Nanobody design against Drosophila GEO12082p1

The target is GEO12082p1, a Drosophila protein, and the sequence used here may be just one domain of it.

Target sequence: MFRRTNADPVIRQFILRTAVLNYLGKSLREQYNEYCLLRTQHENIRLKTASDQELEDLPTLSELFEMQQLKTAATHRLLMREYQELLAYMMDKSDLWDSQEYFKAKSALGAAIHNLRVCAPTKPMD

The site is largely helical, running from target M80 to R117 and including loop residue D98. The binder is a 118-residue nanobody, numbered sequentially along its chain rather than by an antibody scheme.

Starting design: QVQLQESGGGLVQAGGSLRLSCAASGTSVSILAVGWYRQAPGKERELVAGILLFGYTKYADSVKSRFTISRDNAKNTVYLQMNSLKPEDTAVYYCAAFDVEELSDFYWGQGTQVTVSS

In silico complex, binder last:
Amino acid sequence: MFRRTNADPVIRQFILRTAVLNYLGKSLREQYNEYCLLRTQHENIRLKTASDQELEDLPTLSELFEMQQLKTAATHRLLMREYQELLAYMMDKSDLWDSQEYFKAKSALGAAIHNLRVCAPTKPMD
Amino acid sequence: QVQLQESGGGLVQAGGSLRLSCAASGTSVSILAVGWYRQAPGKERELVAGILLFGYTKYADSVKSRFTISRDNAKNTVYLQMNSLKPEDTAVYYCAAFDVEELSDFYWGQGTQVTVSS
Repeated sequence: MFRRTNADPVIRQFILRTAVLNYLGKSLREQYNEYCLLRTQHENIRLKTASDQELEDLPTLSELFEMQQLKTAATHRLLMREYQELLAYMMDKSDLWDSQEYFKAKSALGAAIHNLRVCAPTKPMD
Repeated sequence: QVQLQESGGGLVQAGGSLRLSCAASGTSVSILAVGWYRQAPGKERELVAGILLFGYTKYADSVKSRFTISRDNAKNTVYLQMNSLKPEDTAVYYCAAFDVEELSDFYWGQGTQVTVSS
């Protein structure tokens, strides 16, 4: 619960942007896990397909995988943008660096960096 | 403890160029967000350029296309290349670094004077 979400516009921005980062981080992790699962299912079914009916199901799974890849990549881009925007905002507002809301925003930035590194849906092939 | 040392300031004619350096010690510059700030006499300190993780850079409107911030991890140094200098760029330039993954404040350098004569 925020004690007064509240009269100081800068503190309100820290609160709002922290919430956005945490939400996007959670969304990205969930979407990336689903992306990885669909990729695996798509390849497993292709390798095991022996009937005409199973082959008919593969195009639908391919469509779901592609859509999940696009969704996950879009969320990754949004989190990257929001991370950059909040950090630039914090660098510009250096006189408020001792507030609890600033501290929470900084913690959310650390989590965002971790998620951006781990949940990249278009990793290089190697 | 992170320490920052600026260098490269001096006197230069309008239209000239300078490269400022911010050498870091006590940690790797690769895990820092680094900003160059400037303060002219009688004015407030302002962010001039910043370089964040993942290579993102930001510039004040007054210096866009003339200044370039970069990072050299091997030398543990952040640079500000200043081209097409104008008298209004005259100021003390400071680097500051922010470690996003450790809950610490900014670390400030002592500053370097840049003077642009007309």

At the start, the binder's CDR2 lies against target M80, Y83, Q84, L87, M91, I113, L116 and R117, while CDR3 reaches L87, W97, K106 and their neighbors. Framework residues Y37 and L47 meet target M91. All structures and binding effects here are computed by a model, not measured.

1. Taken on its own, L53G is predicted to be binding-neutral. Binder L53 in CDR2 packs against target I113, whereas glycine only grazes Q84. Elsewhere, binder V100 picks up target Y83 and binder W108 picks up target S94, which may offset the loss. The starting design stays the best so far.

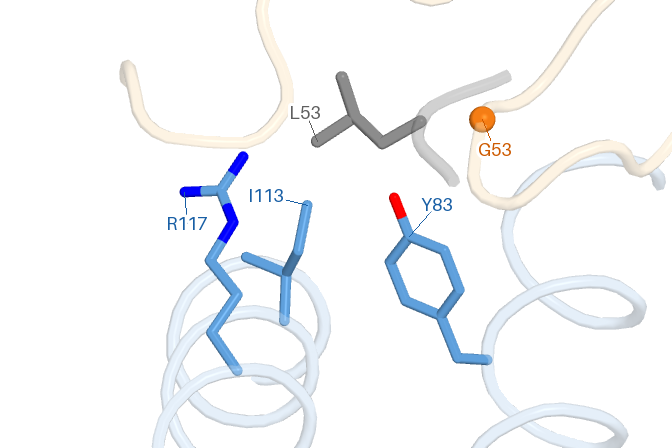
Binder L53G near target Y83, I113 and R117, with the old side chain in gray, the new one in orange and target residues in blue. Here and below, any dashes link polar atoms that lie close in one sampled model; the description keeps to bonds found in a majority of the models.

2. The D105G mutant looks like an improvement in the model. Aspartate and glycine at this CDR3 position both just brush target K106, so the contacts do not explain the gain. Glycine may let the loop settle more easily. D105G is carried forward.

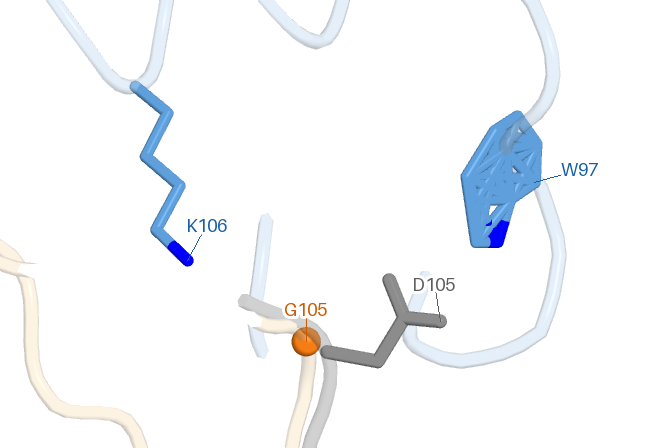
Binder D105G with target W97 and K106.

3. For V100W, the predicted effect on binding is unfavorable. Binder V100 in CDR3 nestles among target L87, L109 and I113. Tryptophan keeps only I113, and binder F106 loses target M91. The large ring probably cannot fit where the compact valine sits, so V100 stays.

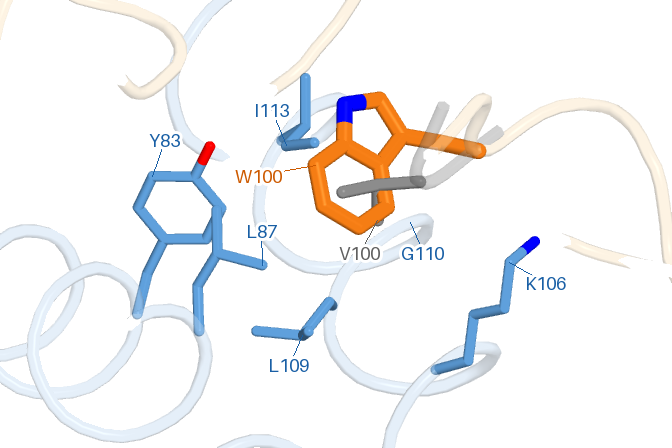
Binder V100W with target Y83, L87, K106, L109, G110 and I113.

4. Taken together, A33F+F54L is predicted to disfavor binding strongly. Binder A33 in CDR1 rests on target L87, and binder F54 in CDR2 spans target M80, Y83 and L116. The model cannot place the mutant reliably, so its contacts are unknown. Crowding at 33 or loss of the ring at 54 could be responsible. Neither mutation is kept.

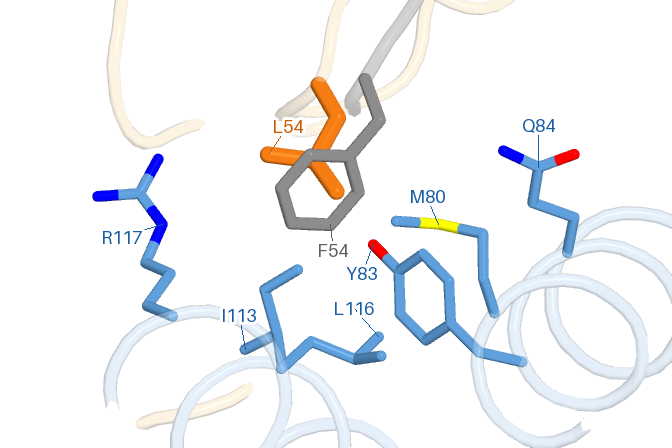
Binder F54L with target M80, Y83, Q84, I113, L116 and R117.

5. The K58F mutant looks like a large step forward in predicted binding. Binder K58 in CDR2 lies against target A88, and phenylalanine covers both A88 and M91. Binder L47 also gains target D92, though binder S104 loses its backbone hydrogen bond to target K106. A nonpolar ring likely suits this hydrophobic patch better than a charged lysine. K58F joins D105G in the best design so far.

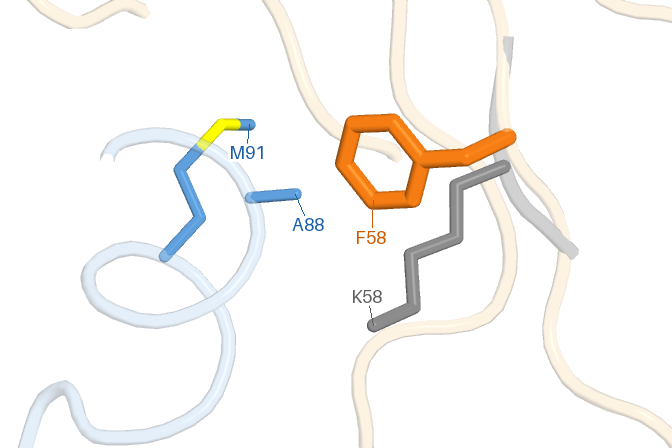
Binder K58F with target A88 and M91.

6. For L52S+E102A, the computed effect on binding is about nil. Binder L52 in CDR2 packs against target Q84 and L87, and serine trades that for a hydrogen bond to Q84. In CDR3, alanine 102 keeps glutamate's backbone hydrogen bond to target K106, a bond that needs no particular side chain. Binder F98 gains target L109. The pair is not kept.

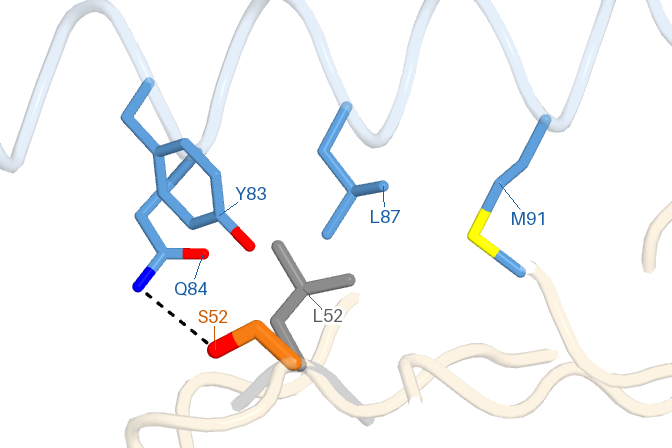
Binder L52S with target Y83, Q84, L87 and M91.

7. In combination, G50L+F106Q is predicted to weaken binding sharply. Binder G50 in CDR2 hardly reaches target M91. Leucine there packs on A88 and M91, and binder A33 gains M91, but binder F58 loses both residues and L47 loses M91. The leucine seems to displace its neighbors. In CDR3, binder F106 leans on target W97, while glutamine merely skims target Y102. Either change could be costly, and both are dropped.

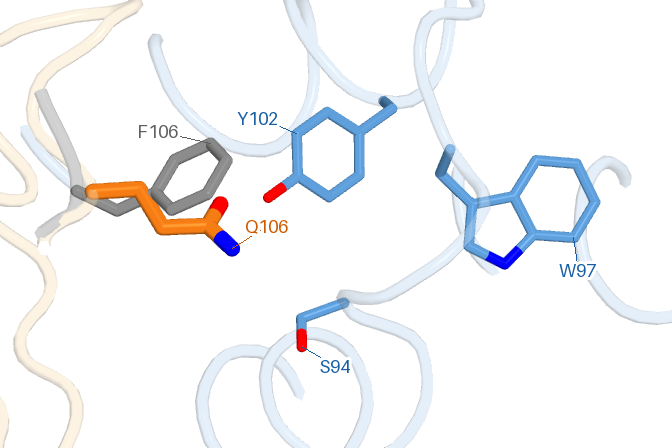
Binder F106Q with target S94, W97 and Y102.

8. The Y56Q+F58W mutant looks like a big step backward in the model. In CDR2, glutamine 56 packs against target Q84 as tyrosine does. Tryptophan 58, however, loses phenylalanine's hold on target M91 and only grazes A88. That points to an oversized ring at 58, although Y56Q may contribute. The best design so far is unchanged.

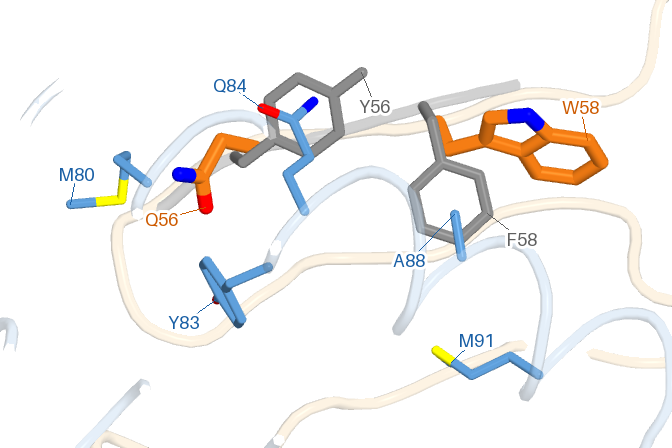
Binder Y56Q+F58W with target M80, Y83, Q84, A88 and M91.

9. For L52S alone, the predicted effect on binding is roughly neutral. Serine again swaps leucine's packing on target Q84 and L87 for a hydrogen bond to Q84, and binder F54 loses target R117. In this background the polar contact may about repay the lost packing. L52 stays.

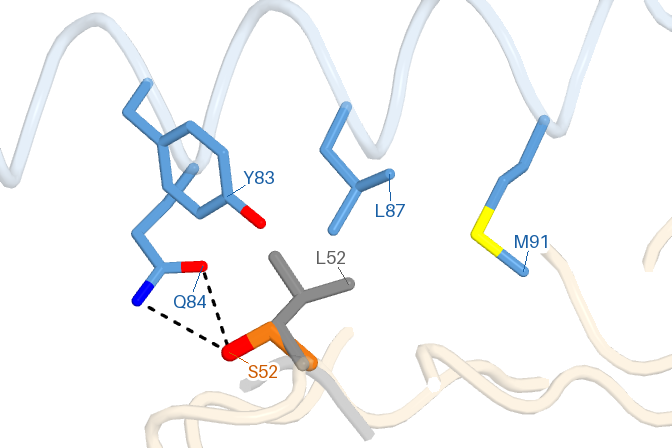
Binder L52S with target Y83, Q84, L87 and M91.

10. Taken as a pair, F58Y+G105Y is predicted to disfavor binding heavily. Tyrosine 58 keeps target A88 but loses M91, perhaps because its hydroxyl shifts the ring. Tyrosine 105 finds no stable partner where glycine brushes target K106. Binder L53 gains a backbone hydrogen bond to target Q84. The loss cannot be assigned to one mutation, and neither is kept.

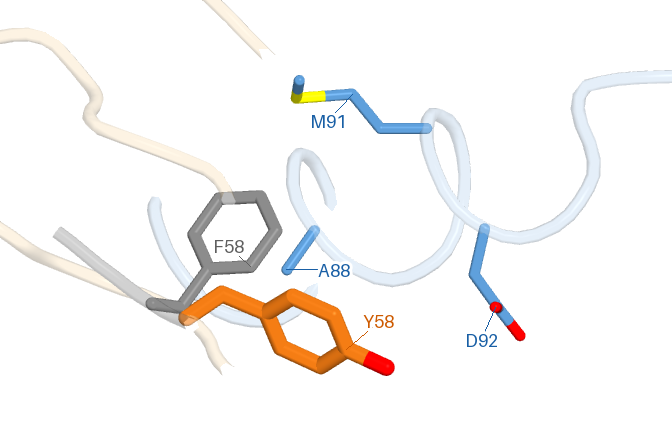
Binder F58Y with target A88, M91 and D92.

11. Honestly, the L103P mutant looks like a wash in the model. Binder L103 in CDR3 packs against target K106 and S107, while proline makes a backbone hydrogen bond to K106 instead. The leucine side chain seems to add little that the backbone cannot replace. The mutation is not carried forward.

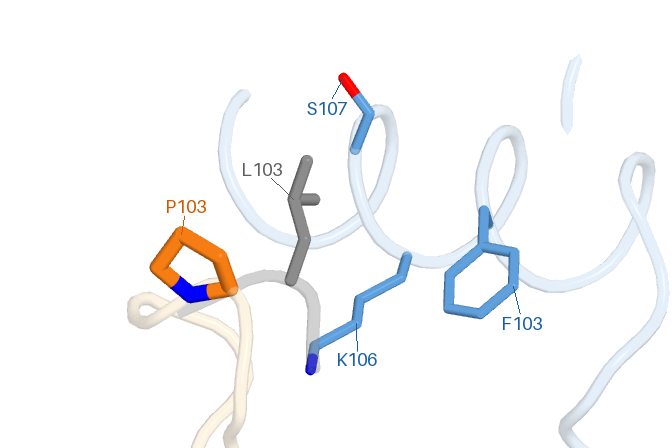
Binder L103P with target F103, K106 and S107.

12. For D99W+L103Q, the expected effect on binding is close to null. In CDR3, binder D99 just touches target K106, and tryptophan forms a backbone hydrogen bond to it. Glutamine 103 gives up leucine's packing on target K106 and S107, only skimming target F103 and K106. The changes may cancel, or both may matter little. Neither is kept.

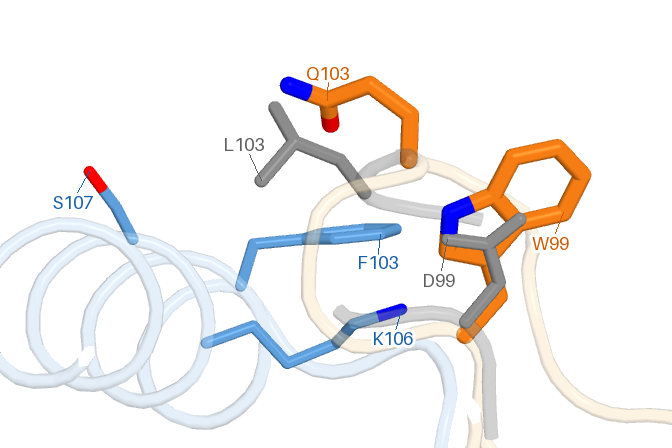
Binder D99W+L103Q with target F103, K106 and S107.

13. Taken together, S30G+F106L is predicted to favor binding. Binder S30 in CDR1 has no lasting contact, and glycine grazes target R117. Leucine 106 packs on target W97 as phenylalanine does. Around it, binder F98 gains target S94, binder S104 hydrogen-bonds to target D98, and binder V100 moves from target I113 to W97. The smaller leucine may let CDR3 close around W97, but S30G could share the credit. Both enter the best design so far.

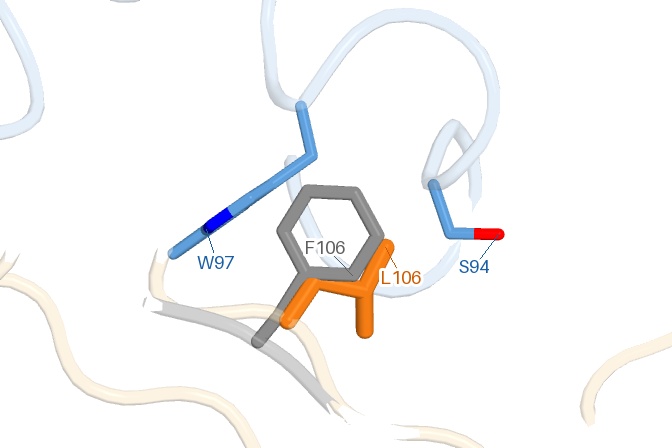
Binder F106L with target S94 and W97.

14. The E101N+L103P mutant looks like a draw in predicted binding. In CDR3, asparagine 101 brushes target G110 just as glutamate does, so the starting design's salt bridge from E101 to target R117 is already absent. Proline 103 keeps the backbone hydrogen bond that leucine now makes to target K106. Binder V100 loses target W97 without a clear cost. The pair is set aside.

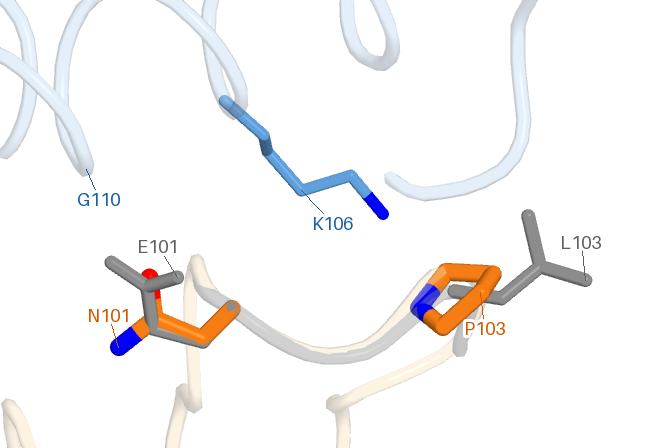
Binder E101N+L103P with target K106 and G110.

15. For I31V, the modelled effect on binding is negligible. Binder I31 in CDR1 only just reaches target R117, and the shorter valine makes no consistent contact. So marginal a touch probably contributes little. I31 stays.

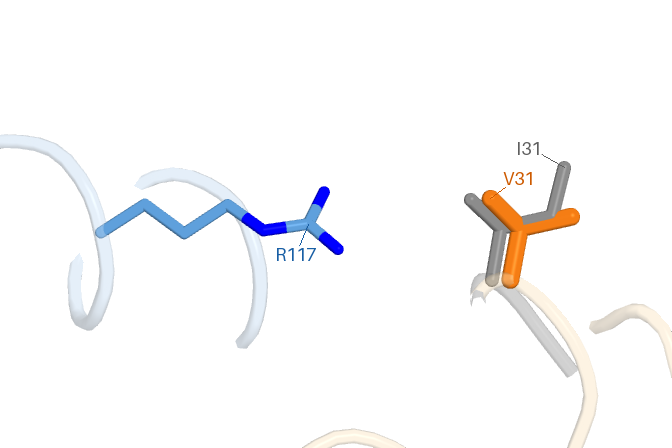
Binder I31V with target R117.

16. Taken on its own in the current background, L52S is predicted to disfavor binding. Serine once more replaces packing on target Q84 and L87 with a hydrogen bond to Q84. This time binder S104 loses its hydrogen bond to target D98, and binder V100 returns to target I113. The same local trade is neutral in designs 6 and 9, so the cost may come from disturbing the CDR3 arrangement seen since design 13. L52 stays.

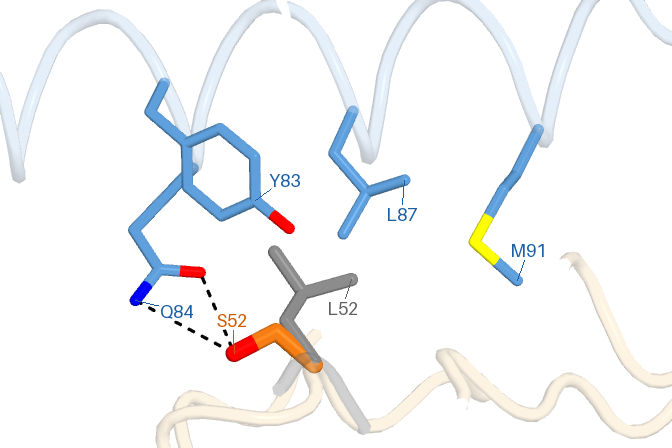
Binder L52S with target Y83, Q84, L87 and M91.

The best design overall is design 13, which carries S30G+K58F+D105G+F106L. It is predicted to bind far better than the starting design, and its interface is modelled with confidence.

Final design: QVQLQESGGGLVQAGGSLRLSCAASGTSVGILAVGWYRQAPGKERELVAGILLFGYTFYADSVKSRFTISRDNAKNTVYLQMNSLKPEDTAVYYCAAFDVEELSGLYWGQGTQVTVSS

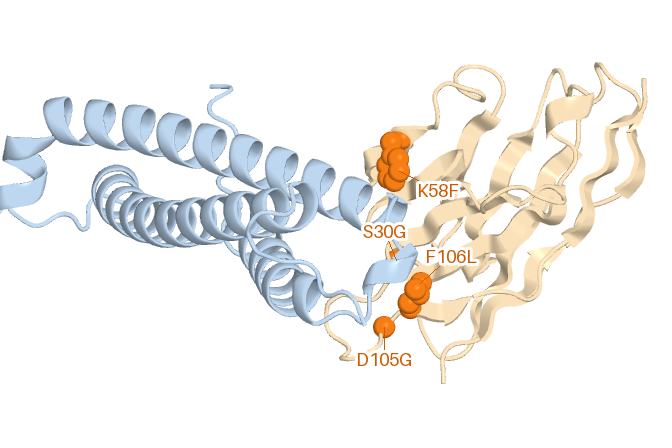
The final complex, with the target in pale blue, the binder in pale orange and the side chains that differ from the start as orange spheres.

The predictions favor hydrophobic cover of target A88 and M91, best supplied here by phenylalanine at binder 58. Binder A33, L47 and F98 also surround M91, and Y37 hydrogen-bonds to its backbone. In CDR2, L52 covers target Q84 and L87, Y56 rests on Q84, and the F54 ring spans target M80, Y83, I113, L116 and R117. In CDR3, the favored design sets a compact V100, along with F98 and L106, against target W97, with S104 bonding to target D98 and glycine at 105. Binder positions 31, 53 and 101 to 103 appear tolerant of the changes tried.

The predictions argue against tryptophan at binder 100, and against serine at 52 in the final background. More tentatively, since these are tested only in pairs, they discourage added bulk at 33, 50 and 105, tyrosine or tryptophan at 58, a polar residue at 106, and giving up the rings at 54 and 56.